Single and combined swaps in a nanobody against a bacterial holo-[acyl-carrier-protein] synthase

The target was holo-[acyl-carrier-protein] synthase from bacteria, and the binder was a nanobody; both chains are numbered sequentially from their first residue.

Target sequence: MAVSGVGVDLVQVKRIEAMFNRFPDRVRNRIFTSAEVEFCEGIAGKYLSYAGRFAAKEAFAKALGTGLRGVIGWQEIEICDNERSRPTIKVKGRAQEYLGKRKVHLSITHLPDYAAAVVVIED

Starting nanobody, the first parent sequence: QVQLVESGGGLVQAGGSLRLSCAASGSSFIFDFMGWYRQAPGKQRDFLAVIDDDGGTDYADSVKGRFTISRDNAKNTAYLQMNSLKVEDTAVYYCAALLLRGERDLYWGQGTQVTVSS

Modelled complex:
Amino acid sequence: MAVSGVGVDLVQVKRIEAMFNRFPDRVRNRIFTSAEVEFCEGIAGKYLSYAGRFAAKEAFAKALGTGLRGVIGWQEIEICDNERSRPTIKVKGRAQEYLGKRKVHLSITHLPDYAAAVVVIED
Amino acid sequence: QVQLVESGGGLVQAGGSLRLSCAASGSSFIFDFMGWYRQAPGKQRDFLAVIDDDGGTDYADSVKGRFTISRDNAKNTAYLQMNSLKVEDTAVYYCAALLLRGERDLYWGQGTQVTVSS
Repeated sequence: MAVSGVGVDLVQVKRIEAMFNRFPDRVRNRIFTSAEVEFCEGIAGKYLSYAGRFAAKEAFAKALGTGLRGVIGWQEIEICDNERSRPTIKVKGRAQEYLGKRKVHLSITHLPDYAAAVVVIED
Repeated sequence: QVQLVESGGGLVQAGGSLRLSCAASGSSFIFDFMGWYRQAPGKQRDFLAVIDDDGGTDYADSVKGRFTISRDNAKNTAYLQMNSLKVEDTAVYYCAALLLRGERDLYWGQGTQVTVSS
């Protein structure tokens, strides 16, 4: 199996909070799926969790080589998590078309003020 | 450097209309969101309206039905059409913009005064 893409992204937690406060529901609902919102709103430190998912979606778009500007949408990428296992990525629409049958690996880590994600796509 | 420049403010009689413009200069990118706030003397800056880059909108209840936000992506400009103005609408009106990607994502204009006389 060969690596066909790698992406990394680093996100300030306070940036996510500021974006949500500027245009409350509209920004949140543009970026995150209803499942992601439900998960993040149900835990302490929600902005850290949102920042991790934001970083993961950016890292995925970088690994895929498309970016998120009009090629694939934020809502086409869903970070699936539970409290005791590694997060996974579920994709649909144009993101799925670009990804094809390739496997996707994700890791998310947090610092006090930052979240980072790395995505590896393998043939 | 990217700047948001508001125009179209001024003095208007109650019941009248104004159209505010917010032009983004120094940039070739399209903001994901553009919107308007206002701040009356001694009060907090209040959200009024937002429009995303594909035309979806939301409004504060206080202006719904009277104010309409629009944008022209080719001119990188947002507009606020304000109808049926009331004395209570007197405030400094601020343009705001958000870009979801990039190193700087939150932008404010300098504001334009709107004064509604009875």

Every structure, contact and binding outcome described here came from a structure prediction model, and none was measured in an assay.

In simulations of the complex with the target, the F33P, D53P, L100I variant was predicted to bind far less favorably than the parent sequence, which stayed as it was. In the parent, F33 in CDR1 lay against F23, R26, V27 and R30 of the target. D53 in CDR2 formed a salt bridge with target R30, and L100 in CDR3 nestled against target I31 and W74 while its backbone hydrogen-bonded to R15. With the three swaps the model settled on no reliable pose, so there were no new contacts to read. F33P removed an aromatic ring and D53P a negative charge, which probably hurt, but the trio can't be pulled apart.

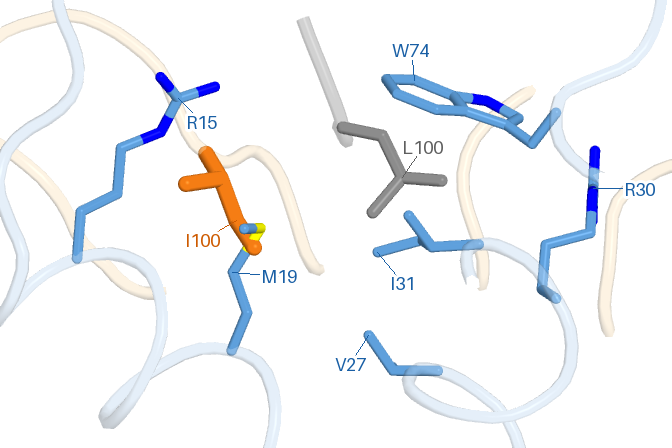
Close-up of L100I, laid onto the earlier design's pose, with the old side chain in gray, the new one in orange and target residues R15, M19, V27, R30, I31 and W74 in blue. Only one of the repeated predictions is pictured each time, with dashes for its possible hydrogen bonds; the text counts only contacts that most of the models share.

Note on G102E: predicted binding stayed put, and the parent sequence was kept. Position 102 is in CDR3, at the fringe of the interface near target R15. The glycine made almost no contact there, and neither did the glutamate. An acid near an arginine sounds promising on paper, but this one formed no salt bridge in the model, which probably explains why so little changed.

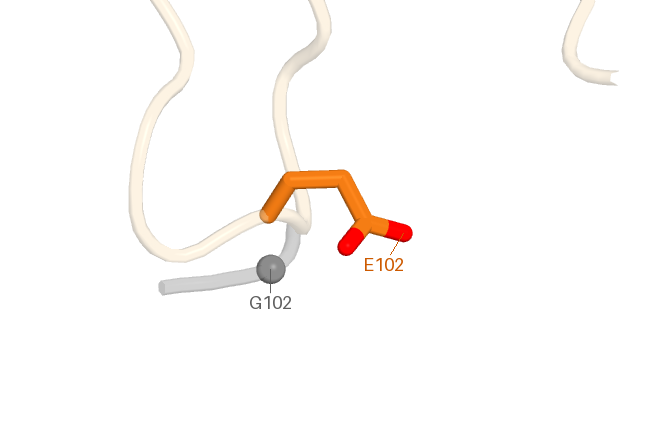
Close-up of G102E, where no target residue is close enough to be drawn.

I'd call D105S a winner for binding the target, at least as predicted, and it became the new parent sequence. D105, late in CDR3, had paired its charge with target R15. S105 kept hold of R15 through a hydrogen bond and also rested against target M19. Elsewhere, binder D52 picked up a salt bridge with target R30, while L98 let go of V27. Giving up a salt bridge is not an obvious way to improve, so my cautious reading is that a small, uncharged side chain sat more comfortably beside M19.

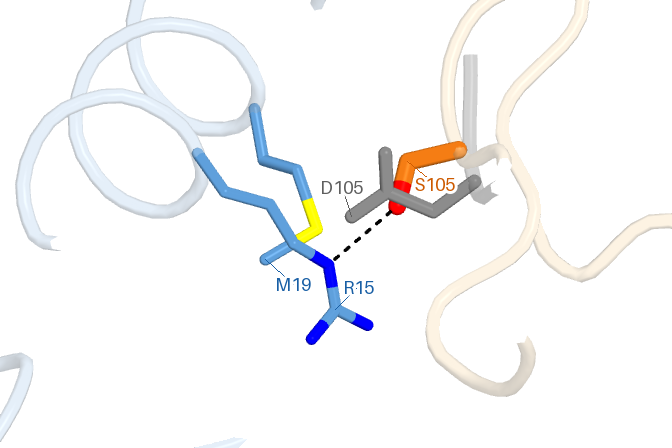
Close-up of D105S with target residues R15 and M19.

Engagement of the target by the L100F, R104Q variant was predicted to wane, so the D105S design remained the parent. Both positions are in CDR3. F100 kept the backbone hydrogen bond to target R15 and the contacts with M19, I31 and W74, and it even reached F54. Position 104 had no lasting contact before or after. What disappeared was the salt bridge between binder D32 and target R30. That lost charge pair may have outweighed the extra aromatic contact, though the two swaps were never separated.

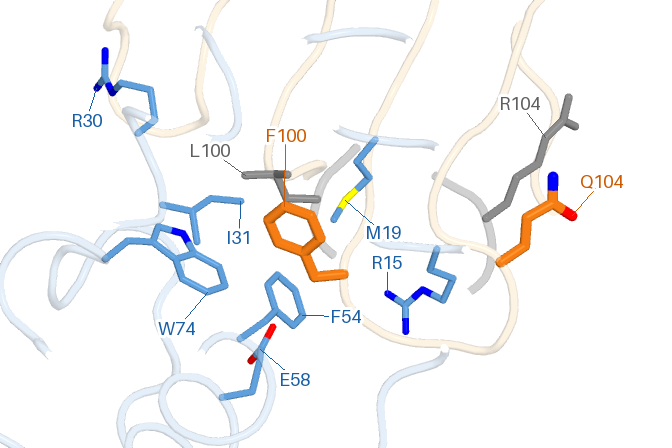
Close-up of L100F and R104Q with target residues R15, M19, R30, I31, F54, E58 and W74.

In simulations of the complex with the target, the F33D, L98M variant was predicted to bind far less favorably than the parent sequence, and neither swap was kept. F33 had its usual four neighbors, F23, R26, V27 and R30, and L98 in CDR3 touched target M19 and F23. After the swaps the model could not place the binder reliably. F33D put a charge where an aromatic ring had met F23 and V27, a likely source of trouble. Methionine is still greasy, so L98M looks milder on paper, but its share is unknown.

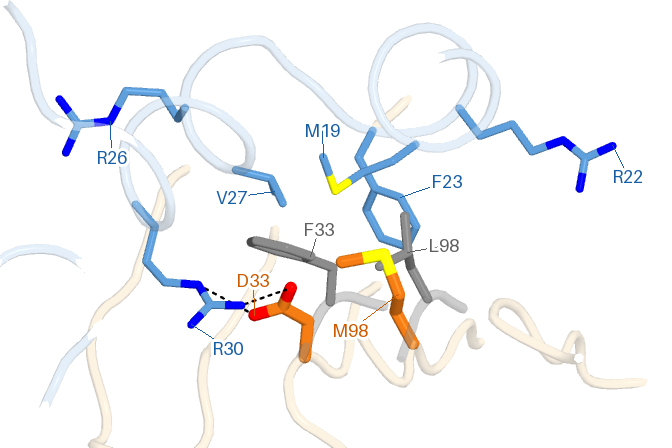
Close-up of F33D and L98M with target residues M19, R22, F23, R26, V27 and R30.

Note on F33L with R101K: predicted binding went down, and the parent sequence stood. L33 touched the same four target residues as F33 had. At position 101 in CDR3, arginine and then lysine sat only at the margin, near target R69. Binder D32 came to rest on R30 and A96 on F23, but the D52 salt bridge with R30 was gone. Leucine has no aromatic ring to lay against F23 and the arginines, which may be why matching the contact list was not enough.

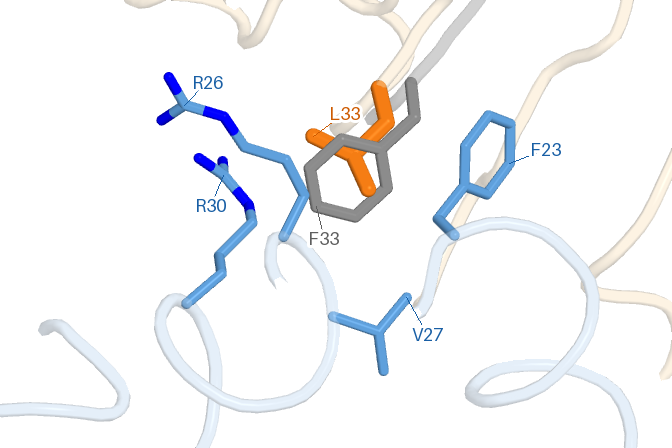
Close-up of F33L with target residues F23, R26, V27 and R30.

I'd call G35L, G56Y and A96F, taken together, a loser for binding the target by the model's prediction; none was carried forward. L35 in CDR1 gained contact with target F23 and P24, and Y56 in CDR2 covered R26, where the glycines had made very little. F96 in CDR3 stayed only marginally in touch with F23. Around them, binder F33 and V50 lost F23, and the backbone of T57 lost its hydrogen bond to R26. A new salt bridge from D32 to target R69, and contacts from F47 and V50 to P24, did not make up for it. The added bulk probably crowded neighbors that were already well placed.

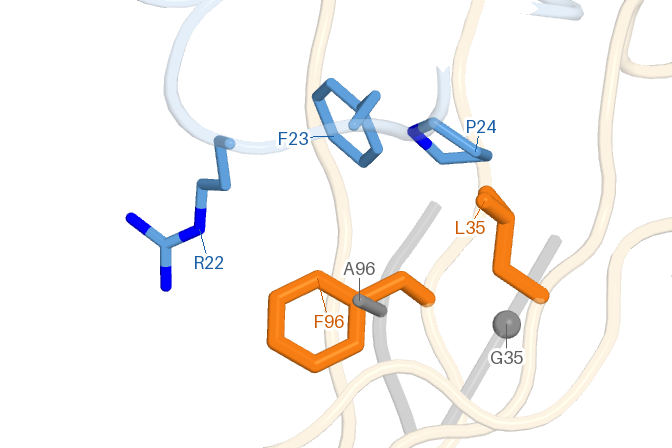
Close-up of G35L and A96F with target residues R22, F23 and P24.

Engagement of the target by the F33Y, D58H, L100D variant was predicted to wane severely, and the parent sequence was unchanged. F33 had been packed among F23, R26, V27 and R30. D58 in CDR2 held a salt bridge with target R26, despite sitting near the like charge of target D25. L100 was lodged against M19, I31 and W74. No trustworthy pose came out, so the new contacts are unknown. L100D placed a charge among those largely nonpolar neighbors, which I suspect was costly, though three swaps were in play.

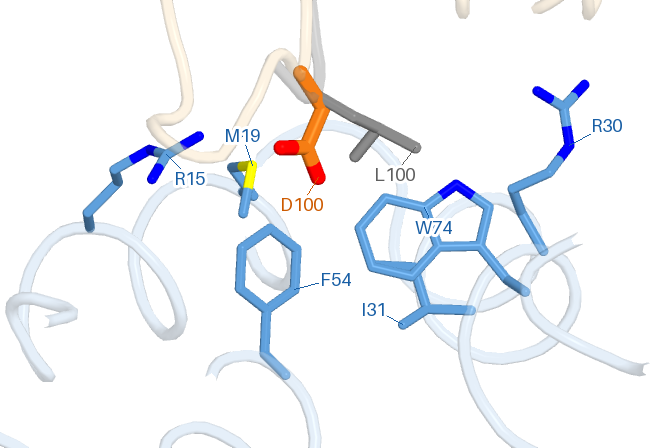
Close-up of L100D, laid onto the earlier design's pose, with target residues R15, M19, R30, I31, F54 and W74.

In simulations of the complex with the target, the R101Q, L106D variant was predicted to bind more favorably than the parent sequence, and both swaps were carried forward. R101 had hardly touched R69; Q101 hydrogen-bonded to target E58 and lay against E58, L68 and W74. At the end of CDR3, L106 had rested on A18, M19 and R22, and D106 instead made a salt bridge with R22. Binder D32 and D53 also gained salt bridges with R69, and the backbone of I30 a hydrogen bond to it, while D52 lost R30. Removing a positive charge and adding a negative one plausibly suited this arginine-rich surface, but the pair was scored only together.

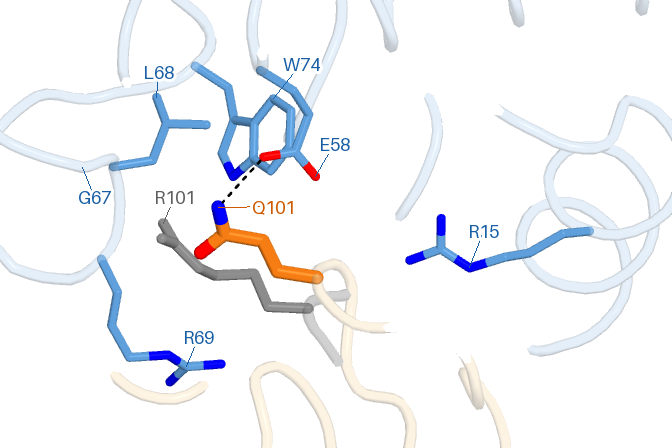
Close-up of R101Q with target residues R15, E58, G67, L68, R69 and W74.

Note on L100F with Q101R: predicted binding stayed put, and the parent sequence kept L100 and Q101. F100 again held the old contacts and added F54. R101 now formed salt bridges with target D9 and E58, and its backbone hydrogen-bonded to R15. Binder D54 also paired with R30. Against that, the I30 backbone bond to R69, the D32 salt bridge with R30 and the S105 hydrogen bond to R15 all went missing. Gains and losses seem to have roughly cancelled.

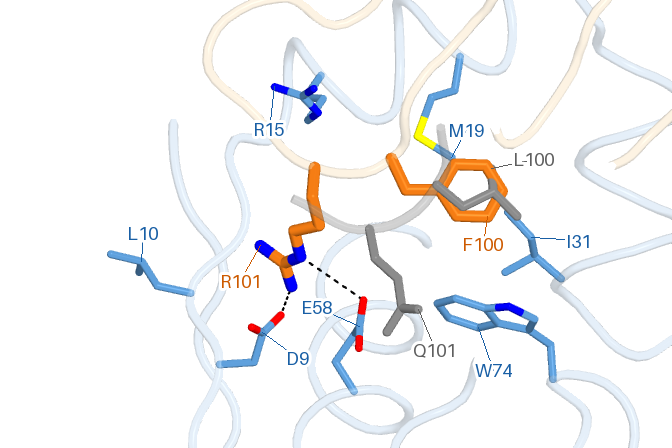
Close-up of L100F and Q101R with target residues D9, L10, R15, M19, I31, E58 and W74.

I'd call I30Y with F31E a loser for binding the target, again as a prediction, and the parent sequence was retained. Both residues are in CDR1. Y30 kept the backbone hydrogen bond to target R69, since that bond doesn't depend on the side chain. E31, like F31 before it, stayed at arm's length from R69. Binder F29 moved onto R69, but D53 lost its salt bridge there and Q101 lost contact with E58. The lost D53 pairing is a possible reason, with no new pairing from E31 to replace it.

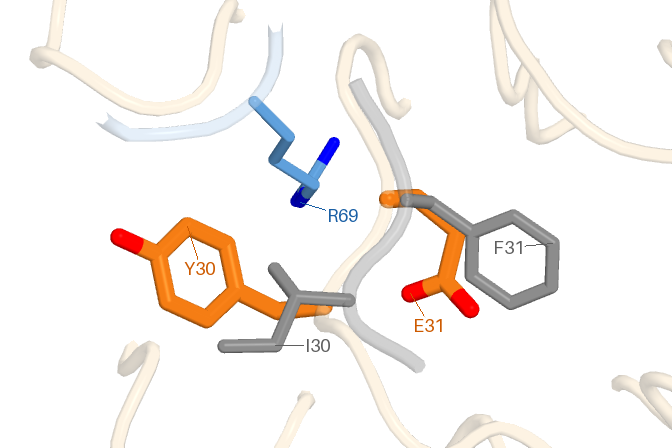
Close-up of I30Y and F31E with target residue R69.

Engagement of the target by the F33Y variant was predicted to wane, and the parent sequence kept its phenylalanine. This time the swap stood alone. Y33 still met target R26, V27 and R30 but lost F23. Binder F47 and V50 shifted from F23 to P24, V50 also left R26, and A96 moved onto F23. The only chemical difference is one hydroxyl, so its added polarity was probably unwelcome beside F23.

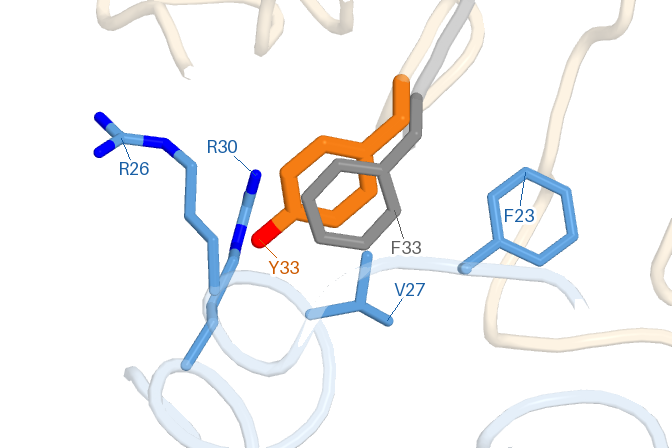
Close-up of F33Y with target residues F23, R26, V27 and R30.

In simulations of the complex with the target, the G35N, V50I, T57F variant was predicted to bind more favorably than the parent sequence, and all three swaps were carried forward. N35 in CDR1 now rested on target F23, where glycine had scarcely reached. In CDR2, V50 had touched F23 and R26, whereas I50 touched P24. Position 57 gained a hydrogen bond to R26, made by the backbone and not by the new ring. Binder D106 also reached F23, while F33 and F47 left it and D53 lost R69. The contacts don't clearly explain the gain, and the swaps weren't tested singly.

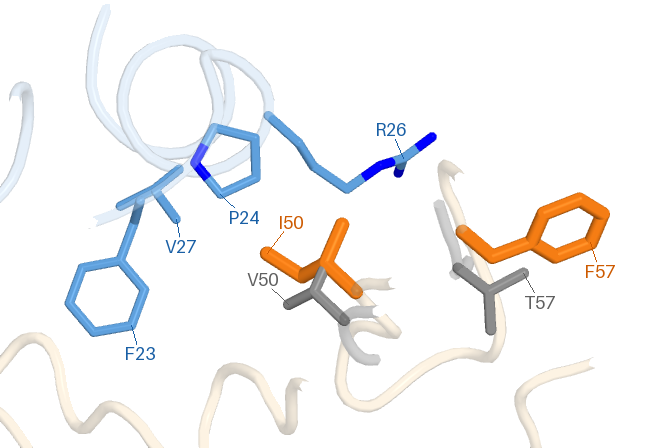
Close-up of V50I and T57F with target residues F23, P24, R26 and V27.

Note on L100P: predicted binding went down sharply, and L100 stayed in the parent sequence. This was a lone swap in CDR3. The backbone hydrogen bond to target R15 survived, but P100 touched M19 and F54 where L100 had touched I31 and W74. Binder D32 lost its salt bridge with R30, F33 lost R26 and Q101 lost L68. Proline is smaller and more rigid than leucine, so it probably filled that greasy spot poorly.

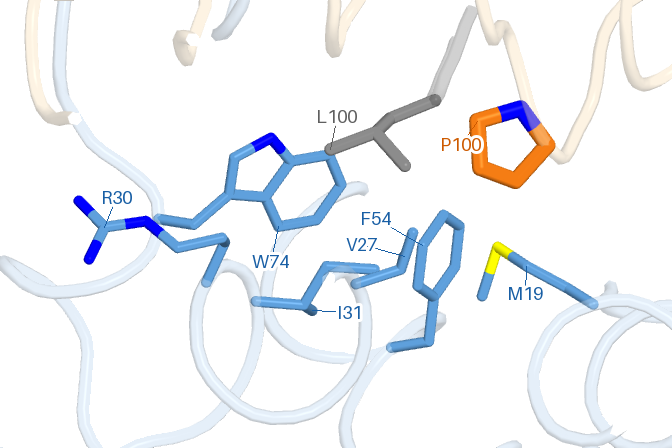
Close-up of L100P with target residues M19, V27, R30, I31, F54 and W74.

I'd call L98K a clear loser for binding the target, with a large predicted drop, and the parent sequence was left alone. L98, in CDR3, had been set among M19, F23 and V27 of the target. With lysine there, the model found no dependable pose. A positive charge among three nonpolar side chains is the likely problem, and here no second swap shared the blame.

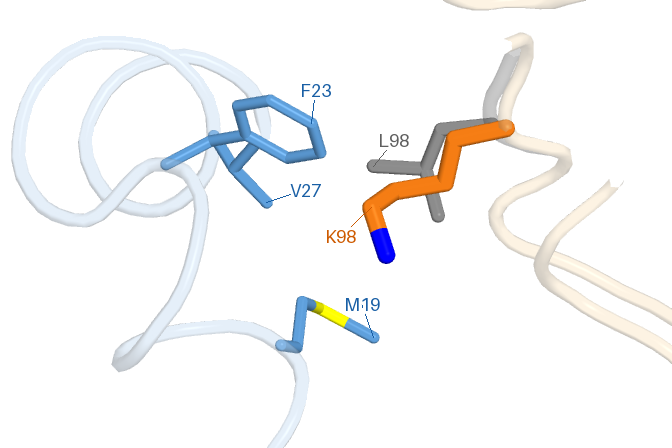
Close-up of L98K with target residues M19, F23 and V27.

That left the G35N, V50I, T57F design as the best overall. It also carried D105S, R101Q and L106D from earlier, and it was predicted to bind far better than the starting nanobody.

Final nanobody sequence: QVQLVESGGGLVQAGGSLRLSCAASGSSFIFDFMNWYRQAPGKQRDFLAIIDDDGGFDYADSVKGRFTISRDNAKNTAYLQMNSLKVEDTAVYYCAALLLQGERSDYWGQGTQVTVSS

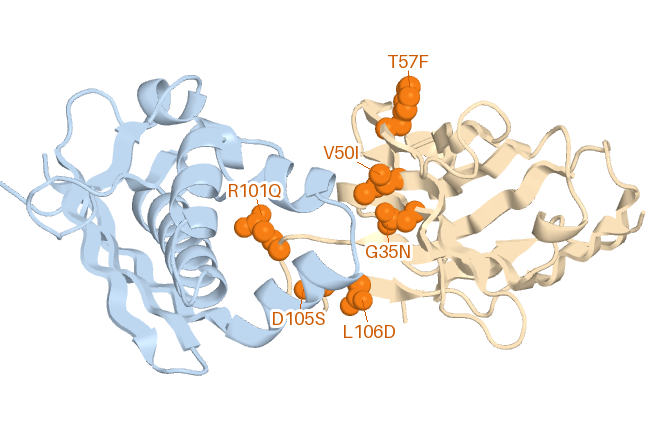
The whole final complex, with the target in pale blue, the binder in pale orange and the side chains that differ from the start as orange spheres.

So what does this target want from a binder? The predictions favor three greasy anchors. Position 33 wants phenylalanine: tyrosine alone was worse, and leucine, aspartate and proline all fell short in combinations. Position 98 favors leucine; lysine alone was very costly, and methionine was tried only in a pair that failed. Position 100 also favors leucine; proline alone was very costly, while phenylalanine broke even in one pair and lost in another.

Around those anchors, the predictions favor acids facing the target's arginines. In the final model D32 pairs with R30 and R69, D52 and D58 with R26, D53 with R30, and D106 with R22. More acid is not automatically better, though: serine beat aspartate at 105, and G102E changed nothing.

Glutamine at 101, and asparagine, isoleucine and phenylalanine at 35, 50 and 57, came in winning groups, so their individual worth is unsettled. What to avoid is a charge at 98 and, with less certainty, at 33 or 100. Be wary, too, of bulk at 35, 56 and 96, where leucine, tyrosine and phenylalanine lost as a set.